Engineer: The target is a Mut7-C RNAse domain-containing protein from a marine sediment metagenome, possibly just one domain of it.

Target sequence: MKQYNPQSLTKNDSERPIFIVDMMLGRLARYLRIFGYDVLYFQKISDEDLVNKAESESRIVLTRDSRMIRRSPFKYGRVKFLFIRHDKVLKQLEQLVKELNLELKINLIRCIECNQILKKVDKERAKGKVPIFVYKSITNFAYCSNCDKYYWSGSHLELMNRRFSSLLK

Starting design: MSQEERDEELLERAKVALFDLMMIAFSSSIDEARRKKRRAEELAELAKNSPNEELRRMYRMIRRVVEELAESFPPQ

A model of the two together, with the target as the first chain:
Amino acid sequence: MKQYNPQSLTKNDSERPIFIVDMMLGRLARYLRIFGYDVLYFQKISDEDLVNKAESESRIVLTRDSRMIRRSPFKYGRVKFLFIRHDKVLKQLEQLVKELNLELKINLIRCIECNQILKKVDKERAKGKVPIFVYKSITNFAYCSNCDKYYWSGSHLELMNRRFSSLLK
Amino acid sequence: MSQEERDEELLERAKVALFDLMMIAFSSSIDEARRKKRRAEELAELAKNSPNEELRRMYRMIRRVVEELAESFPPQ
Repeated sequence: MKQYNPQSLTKNDSERPIFIVDMMLGRLARYLRIFGYDVLYFQKISDEDLVNKAESESRIVLTRDSRMIRRSPFKYGRVKFLFIRHDKVLKQLEQLVKELNLELKINLIRCIECNQILKKVDKERAKGKVPIFVYKSITNFAYCSNCDKYYWSGSHLELMNRRFSSLLK
Repeated sequence: MSQEERDEELLERAKVALFDLMMIAFSSSIDEARRKKRRAEELAELAKNSPNEELRRMYRMIRRVVEELAESFPPQ
């Protein structure tokens, strides 16, 4: 059975992989979205619909379900996949970094909850919607209309990227 | 469950809680931020006096991040 082979893909940033995860990997999807990856997750989806979606959109399937990867699209190489060997989310991320050479840098491109691309909004839109110290000290706000959720970035981003890298070691 | 297995489980839970705590710096409601902070502090307290050096390091890292975020969060 043939897993996704990273040697067959370019490593430049403009060709980032896109994913769909099985129902057991919702937390992994949230973490990957923090790093800007396009990751679909559905709490309720049939195996057939998941595989069809992955094929039609050329998504790599991330799964812990060994029965799913025996289906013909995976068996004959029409749909790329990676079997996730760990049940702990940080070890799952470590596996992905090693096997797919993923960059893990927090960039606030995507909503953690729903995968929607975030839209930049004026600071005034955030008034009363974020903690007051954030509103007073931050100028860059983004918004997910689907989740009604604000995101922000400031000087702390680089510090937190460094701390996250330390956690994976 | 052995003590080594309990330590490994606590360490993993603490690492996840620390990651979630760091996300306060980018996006959280006030209620979310309080829950994430409380969770991380609870797990850190379990690690504070552990004979396991990795757990004690995790306690210190969570304390440091909480202190850094407190400079950006007003007092309750």

How does this 76-residue minibinder sit?

Analyst: Its first helix lays Phe19, Met22 and Phe26 on a largely hydrophobic target surface that includes Phe35, Ile106, Met160 and Phe164. The following loop meets the target's Tyr150 and Tyr151, and the third helix passes the target's Arg163. All structures and binding effects here come from computation, not measurement.

Engineer: What does E12R do in the first helix?

Analyst: Predicted binding is reduced. The binder's Glu12 packs against target Lys88, whereas arginine puts a like charge there, and the binder's Glu9 loses its salt bridge to that lysine. Repulsion is the likely cause.

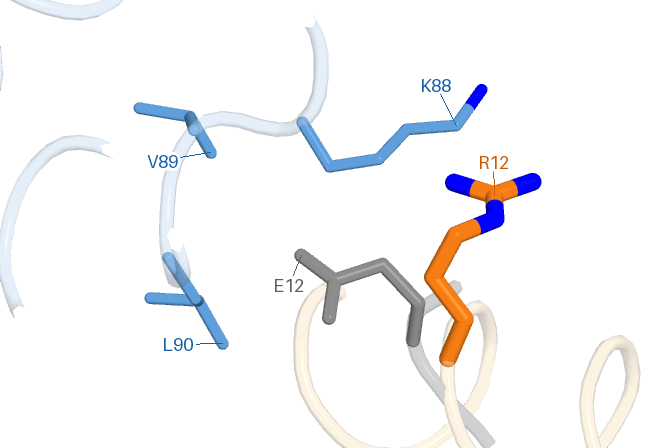
E12R near target Lys88, Val89 and Leu90, with the old side chain gray, the new one orange and target residues blue. The close-ups each come from a single predicted structure, whose polar contacts are dashed; a bond that most other predictions lack is treated as absent in the text.

Engineer: What about F19Q with F26L?

Analyst: Predicted binding is sharply reduced, with no reliable placement of the binder. Its Phe19 normally touches target Tyr31, Ile34, Phe35, Phe164 and Leu167, and its Phe26 reaches Ile106 and Met160. Polar glutamine and smaller leucine may fill these sites poorly, though their effects can't be separated.

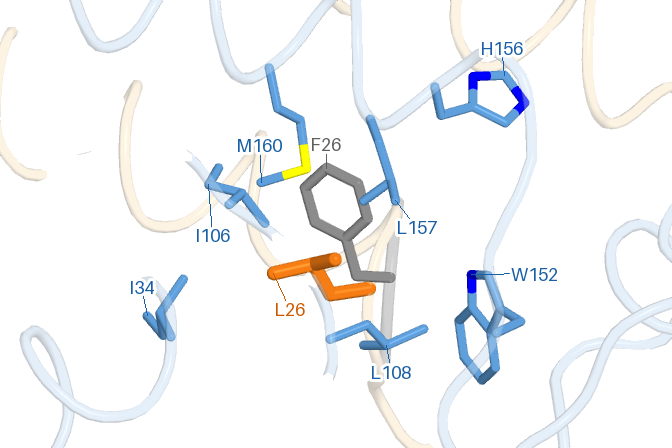
F26L with target Ile106, Trp152, Leu157 and Met160.

Engineer: And F19E with E32Q?

Analyst: This variant's predicted binding is greatly reduced, and its position is uncertain. Burying a charge in place of the binder's Phe19 is probably costly, but its Glu32 also gives up the charge that pairs with target Lys149.

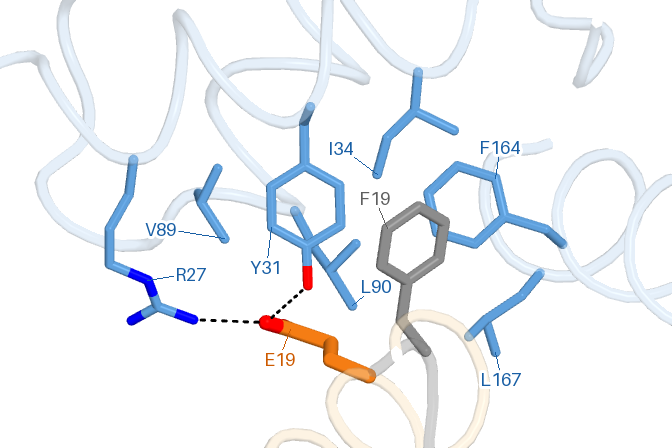
F19E with target Tyr31, Ile34, Phe164 and Leu167.

Engineer: How does L18E with R64K fare?

Analyst: Predicted binding is much reduced, without a dependable docked structure. The binder's Leu18 rests on target Leu167, a poor partner for glutamate. That seems more disruptive than keeping a positive charge near target Arg163 with lysine, but neither edit appears alone.

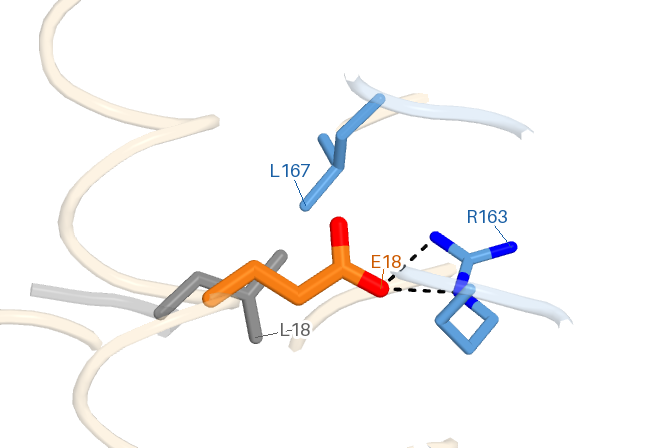
L18E with target Arg163 and Leu167.

Engineer: What happens with S29A, in the loop?

Analyst: Predicted binding is greatly improved, so this becomes the working design. The serine has no stable target contact and alanine only grazes target Lys149, which explains little. The binder may seat differently: its Phe19 trades target Ile34 for Leu90 and Leu93, and its Met23 gains Arg30, while some other packing is lost.

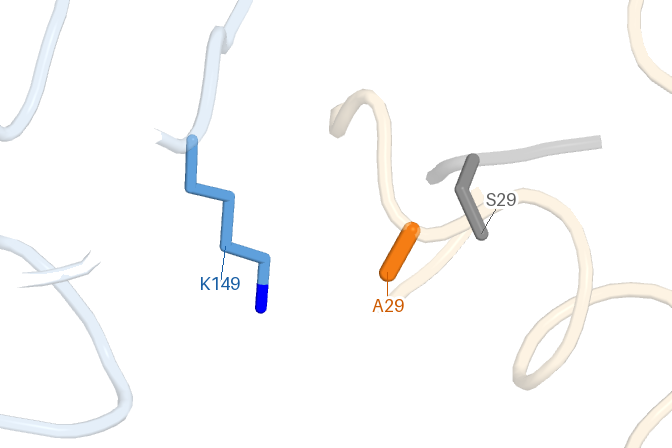
S29A beside target Lys149.

Engineer: What about R64E with E71D, in the third helix?

Analyst: The pair leaves predicted binding reduced. The binder's Glu64 turns a like-charge encounter with target Arg163 into a salt bridge, and its Asp71 packs on target Phe133. Both look helpful, but packing on target Arg30, Pro131 and Ser153 disappears, perhaps outweighing them.

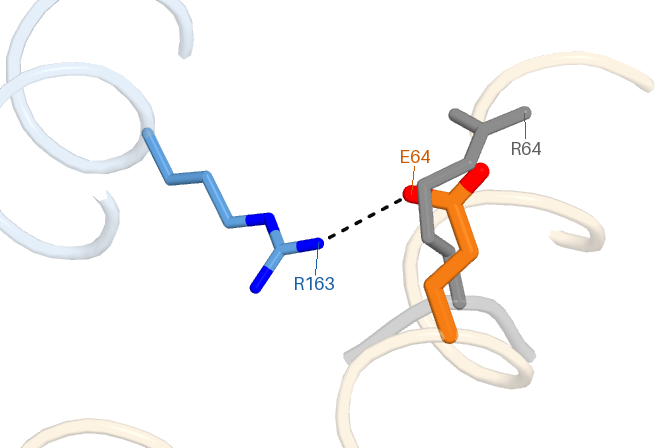
R64E beside target Arg163.

Engineer: And M23Y?

Analyst: Predicted binding is strongly reduced. The binder's Met23 fits among target Arg30, Tyr31, Ile34 and Ile112, while tyrosine keeps only the isoleucines. The binder's Ser28 also loses a hydrogen bond to target Tyr150. A rigid ring probably fits less well than a flexible chain.

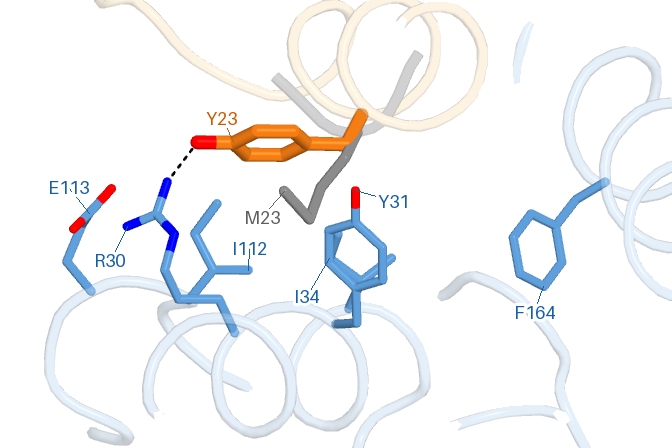
M23Y with target Arg30, Tyr31, Ile34 and Ile112.

Engineer: What comes of D20I with F26L?

Analyst: Predicted binding is severely reduced, and no convincing arrangement emerges. The binder's Asp20 forms a salt bridge with target Arg27 and a hydrogen bond with Tyr31, and isoleucine can make neither. Leucine at binder position 26 may contribute too.

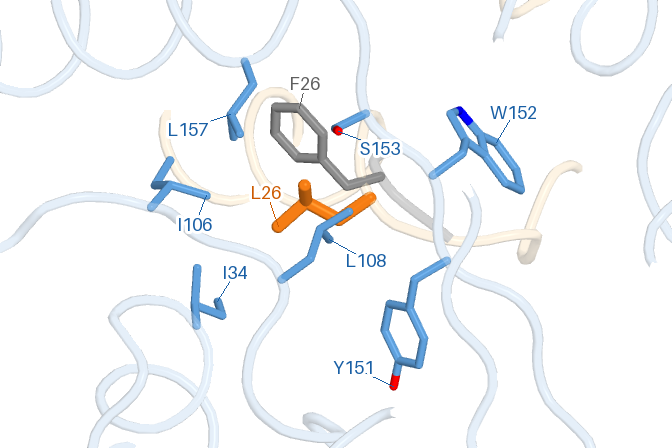
F26L with target Ile106, Trp152, Ser153 and Leu157.

Engineer: How about E12Y with S72Q?

Analyst: Predicted binding is improved, and both edits join the working design. The binder's Tyr12 keeps the packing on target Lys88, adds Leu90, and hydrogen-bonds to the backbone of Val89 and Leu90. Its Gln72 packs on target Val134, which serine only brushes. Either could supply the gain.

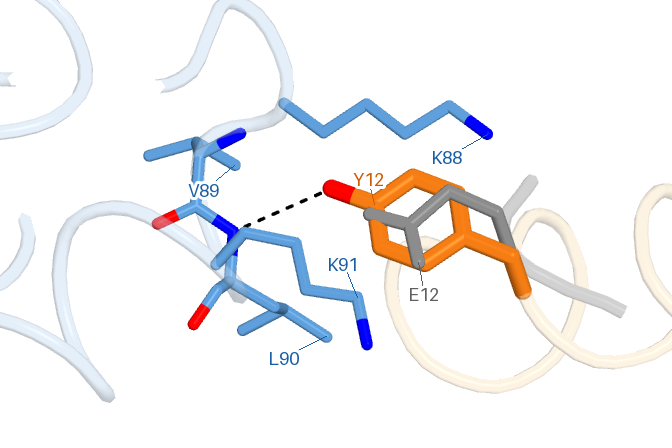
E12Y with target Lys88, Val89 and Leu90.

Engineer: What does E32R do in the second helix?

Analyst: It leaves predicted binding far reduced. The binder's Glu32 now pairs with target Arg30 while lying near Glu113. Arginine reverses this, pairing with Glu113 and facing Arg30's like charge, and the binder's Met23 loses its Arg30 contact. Arg30 appears to be the more valuable partner.

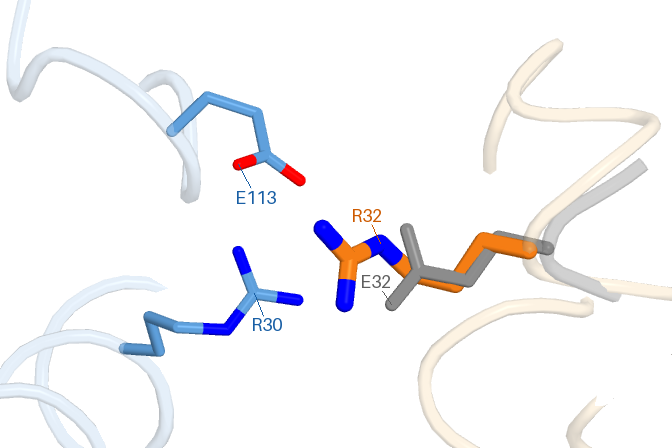
E32R with target Arg30 and Glu113.

Engineer: And A29S with E71D?

Analyst: Predicted binding is reduced. The binder's restored Ser29 hydrogen-bonds to target Lys149, and its position 71 packs on Phe133 with either acid. These contacts don't explain the decline, though it agrees with the earlier preference for alanine.

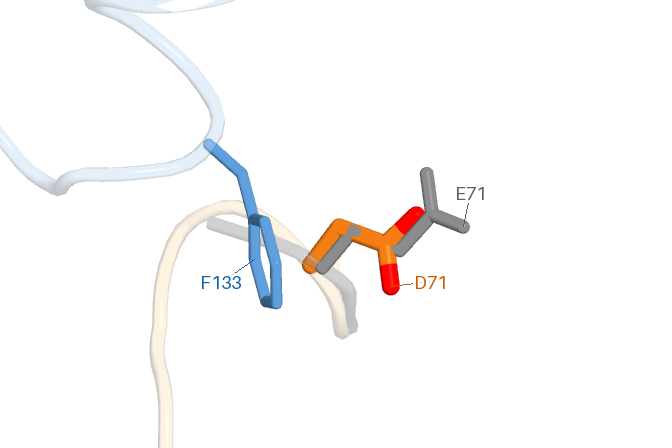
E71D beside target Phe133.

Engineer: What about S28H with Q72M?

Analyst: Together they leave predicted binding heavily reduced. The binder's Ser28 hydrogen-bonds to the backbone of target Tyr150, while histidine only packs on Lys149. At binder position 72, methionine trades target Val134 for Trp152. The lost loop bonds are a plausible cause.

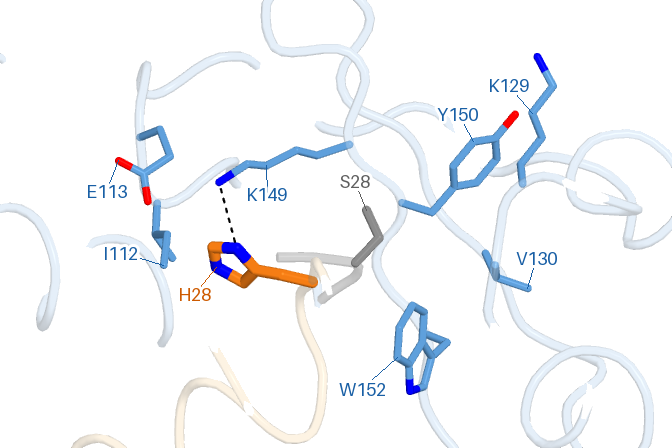
S28H with target Lys149, Tyr150 and Trp152.

Engineer: What does S27G do?

Analyst: Predicted binding is reduced. The binder's Ser27 packs on target Tyr151, which glycine merely skims, and its neighbour Ser28 loses its bonds to target Tyr150. Glycine may make the loop too flexible.

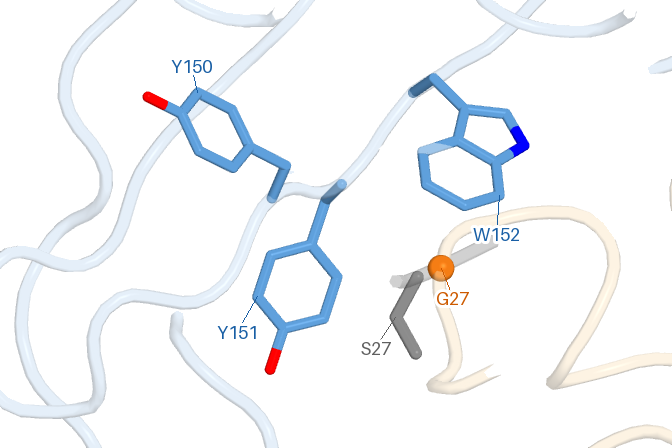
S27G with target Tyr150, Tyr151 and Trp152.

Engineer: And S28T with R64A?

Analyst: Here predicted binding is reduced. The binder's Thr28 preserves the bonds to target Tyr150 and adds packing on Val130, while its Ala64 removes a like charge near target Arg163. The contacts offer no clear reason for the loss.

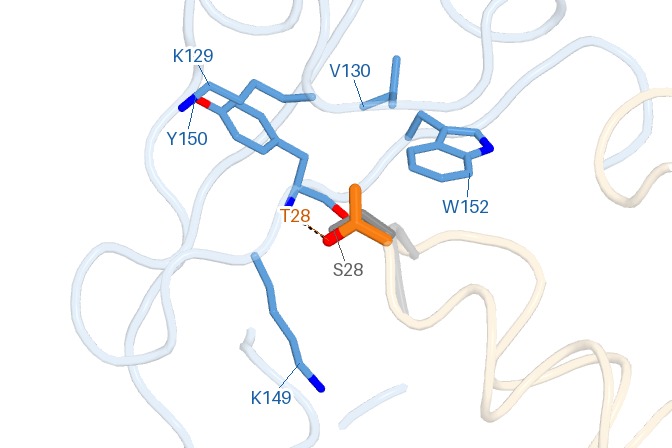
S28T with target Val130, Tyr150 and Trp152.

Engineer: How does F26M with M58I fare?

Analyst: Predicted binding is improved, and the working design takes both. The binder's Met26 keeps target Ile106 and the backbone bond to Trp152, but drops Ser153, Leu157 and Met160. Its Ile58 has less contact with target Leu167 than methionine does. Thinner packing doesn't explain a gain, and neither edit can be credited alone.

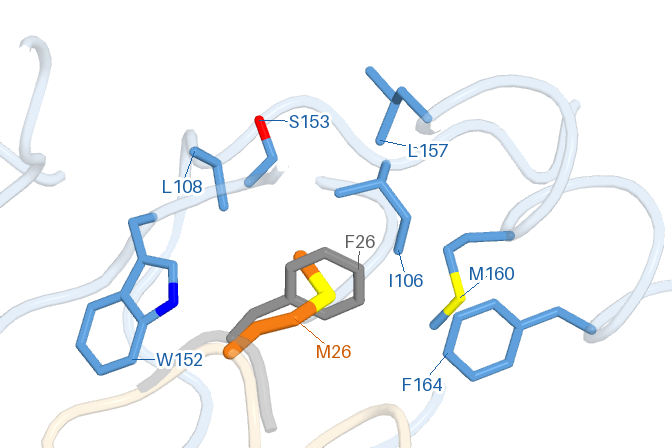
F26M with target Ile106, Trp152, Leu157 and Met160.

Engineer: What about V16I with Q72L?

Analyst: Predicted binding is greatly reduced. The binder's Ile16 adds target Tyr31 to valine's Leu90 contact, and its Leu72 shifts from target Val134 to Pro131. Crowding at 16 or lost polarity at 72 could be responsible.

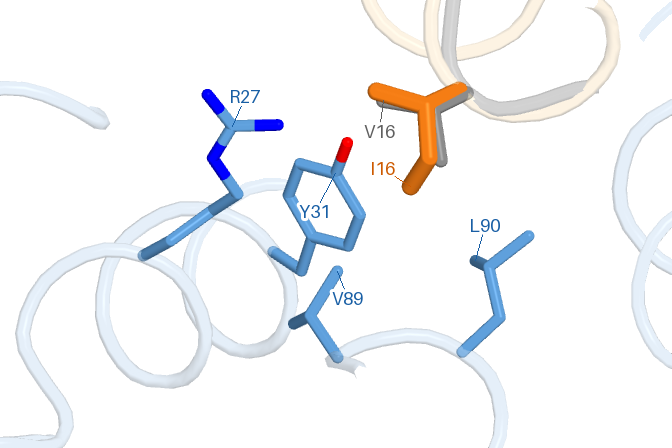
V16I with target Tyr31 and Leu90.

Engineer: And A25W with Q72L?

Analyst: This variant also has sharply reduced predicted binding. The binder's Ala25 hardly meets target Trp152, whereas Trp25 makes a backbone hydrogen bond to it and packs on His156 and Met160. The binder's Met22 loses Met160, perhaps displaced by the ring. Its Leu72 touches target Pro131 and Val134 and, shared with the previous variant, is also suspect.

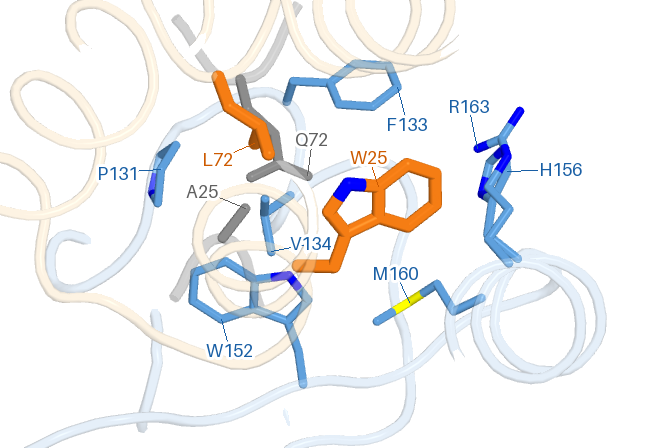
Q72L and A25W with target Pro131, Val134, Trp152, His156 and Met160.

Engineer: Which design is best overall?

Analyst: The one carrying E12Y, F26M, S29A, M58I and S72Q. Its predicted binding is greatly improved over the start, and its interface is modelled with confidence.

Final sequence: MSQEERDEELLYRAKVALFDLMMIAMSSAIDEARRKKRRAEELAELAKNSPNEELRRIYRMIRRVVEELAEQFPPQ

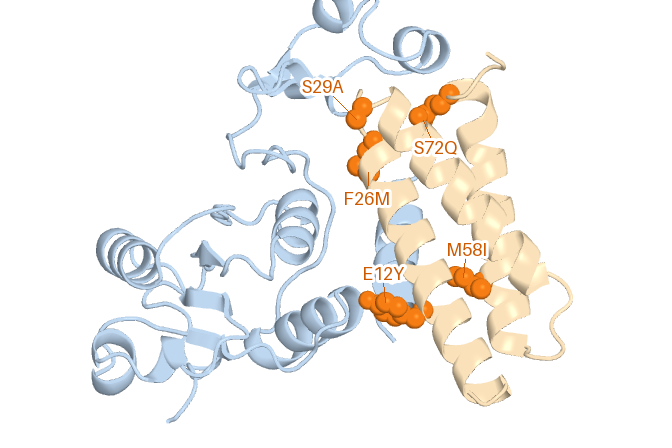
The final complex, with the target pale blue, the binder pale orange and side chains that differ from the start as orange spheres.

Engineer: What does this target want from a binder?

Analyst: The predictions favor a hydrophobic first helix: Phe19 against target Phe35, Leu90 and Phe164, Leu18 on Leu167, and methionines at binder positions 22, 23 and 26. Around it, they favor a binder Tyr12 reaching the target's Val89 and Leu90 backbone, and acids at binder positions 9, 20, 32 and 68 facing target Lys88, Arg27, Arg30 and Arg163. In the binder's loop, Ser27, Ser28 and Ala29 appear to suit the target strand around Tyr150, and its Gln72 sits against target Val134.

Single edits argue against arginine at binder positions 12 and 32, tyrosine at 23 and glycine at 27. Paired edits suggest, less firmly, avoiding polar residues at 18 and 19, bulk at 16, 25 and 28, and leucine at 26 or 72. An added contact alone doesn't ensure better predicted binding.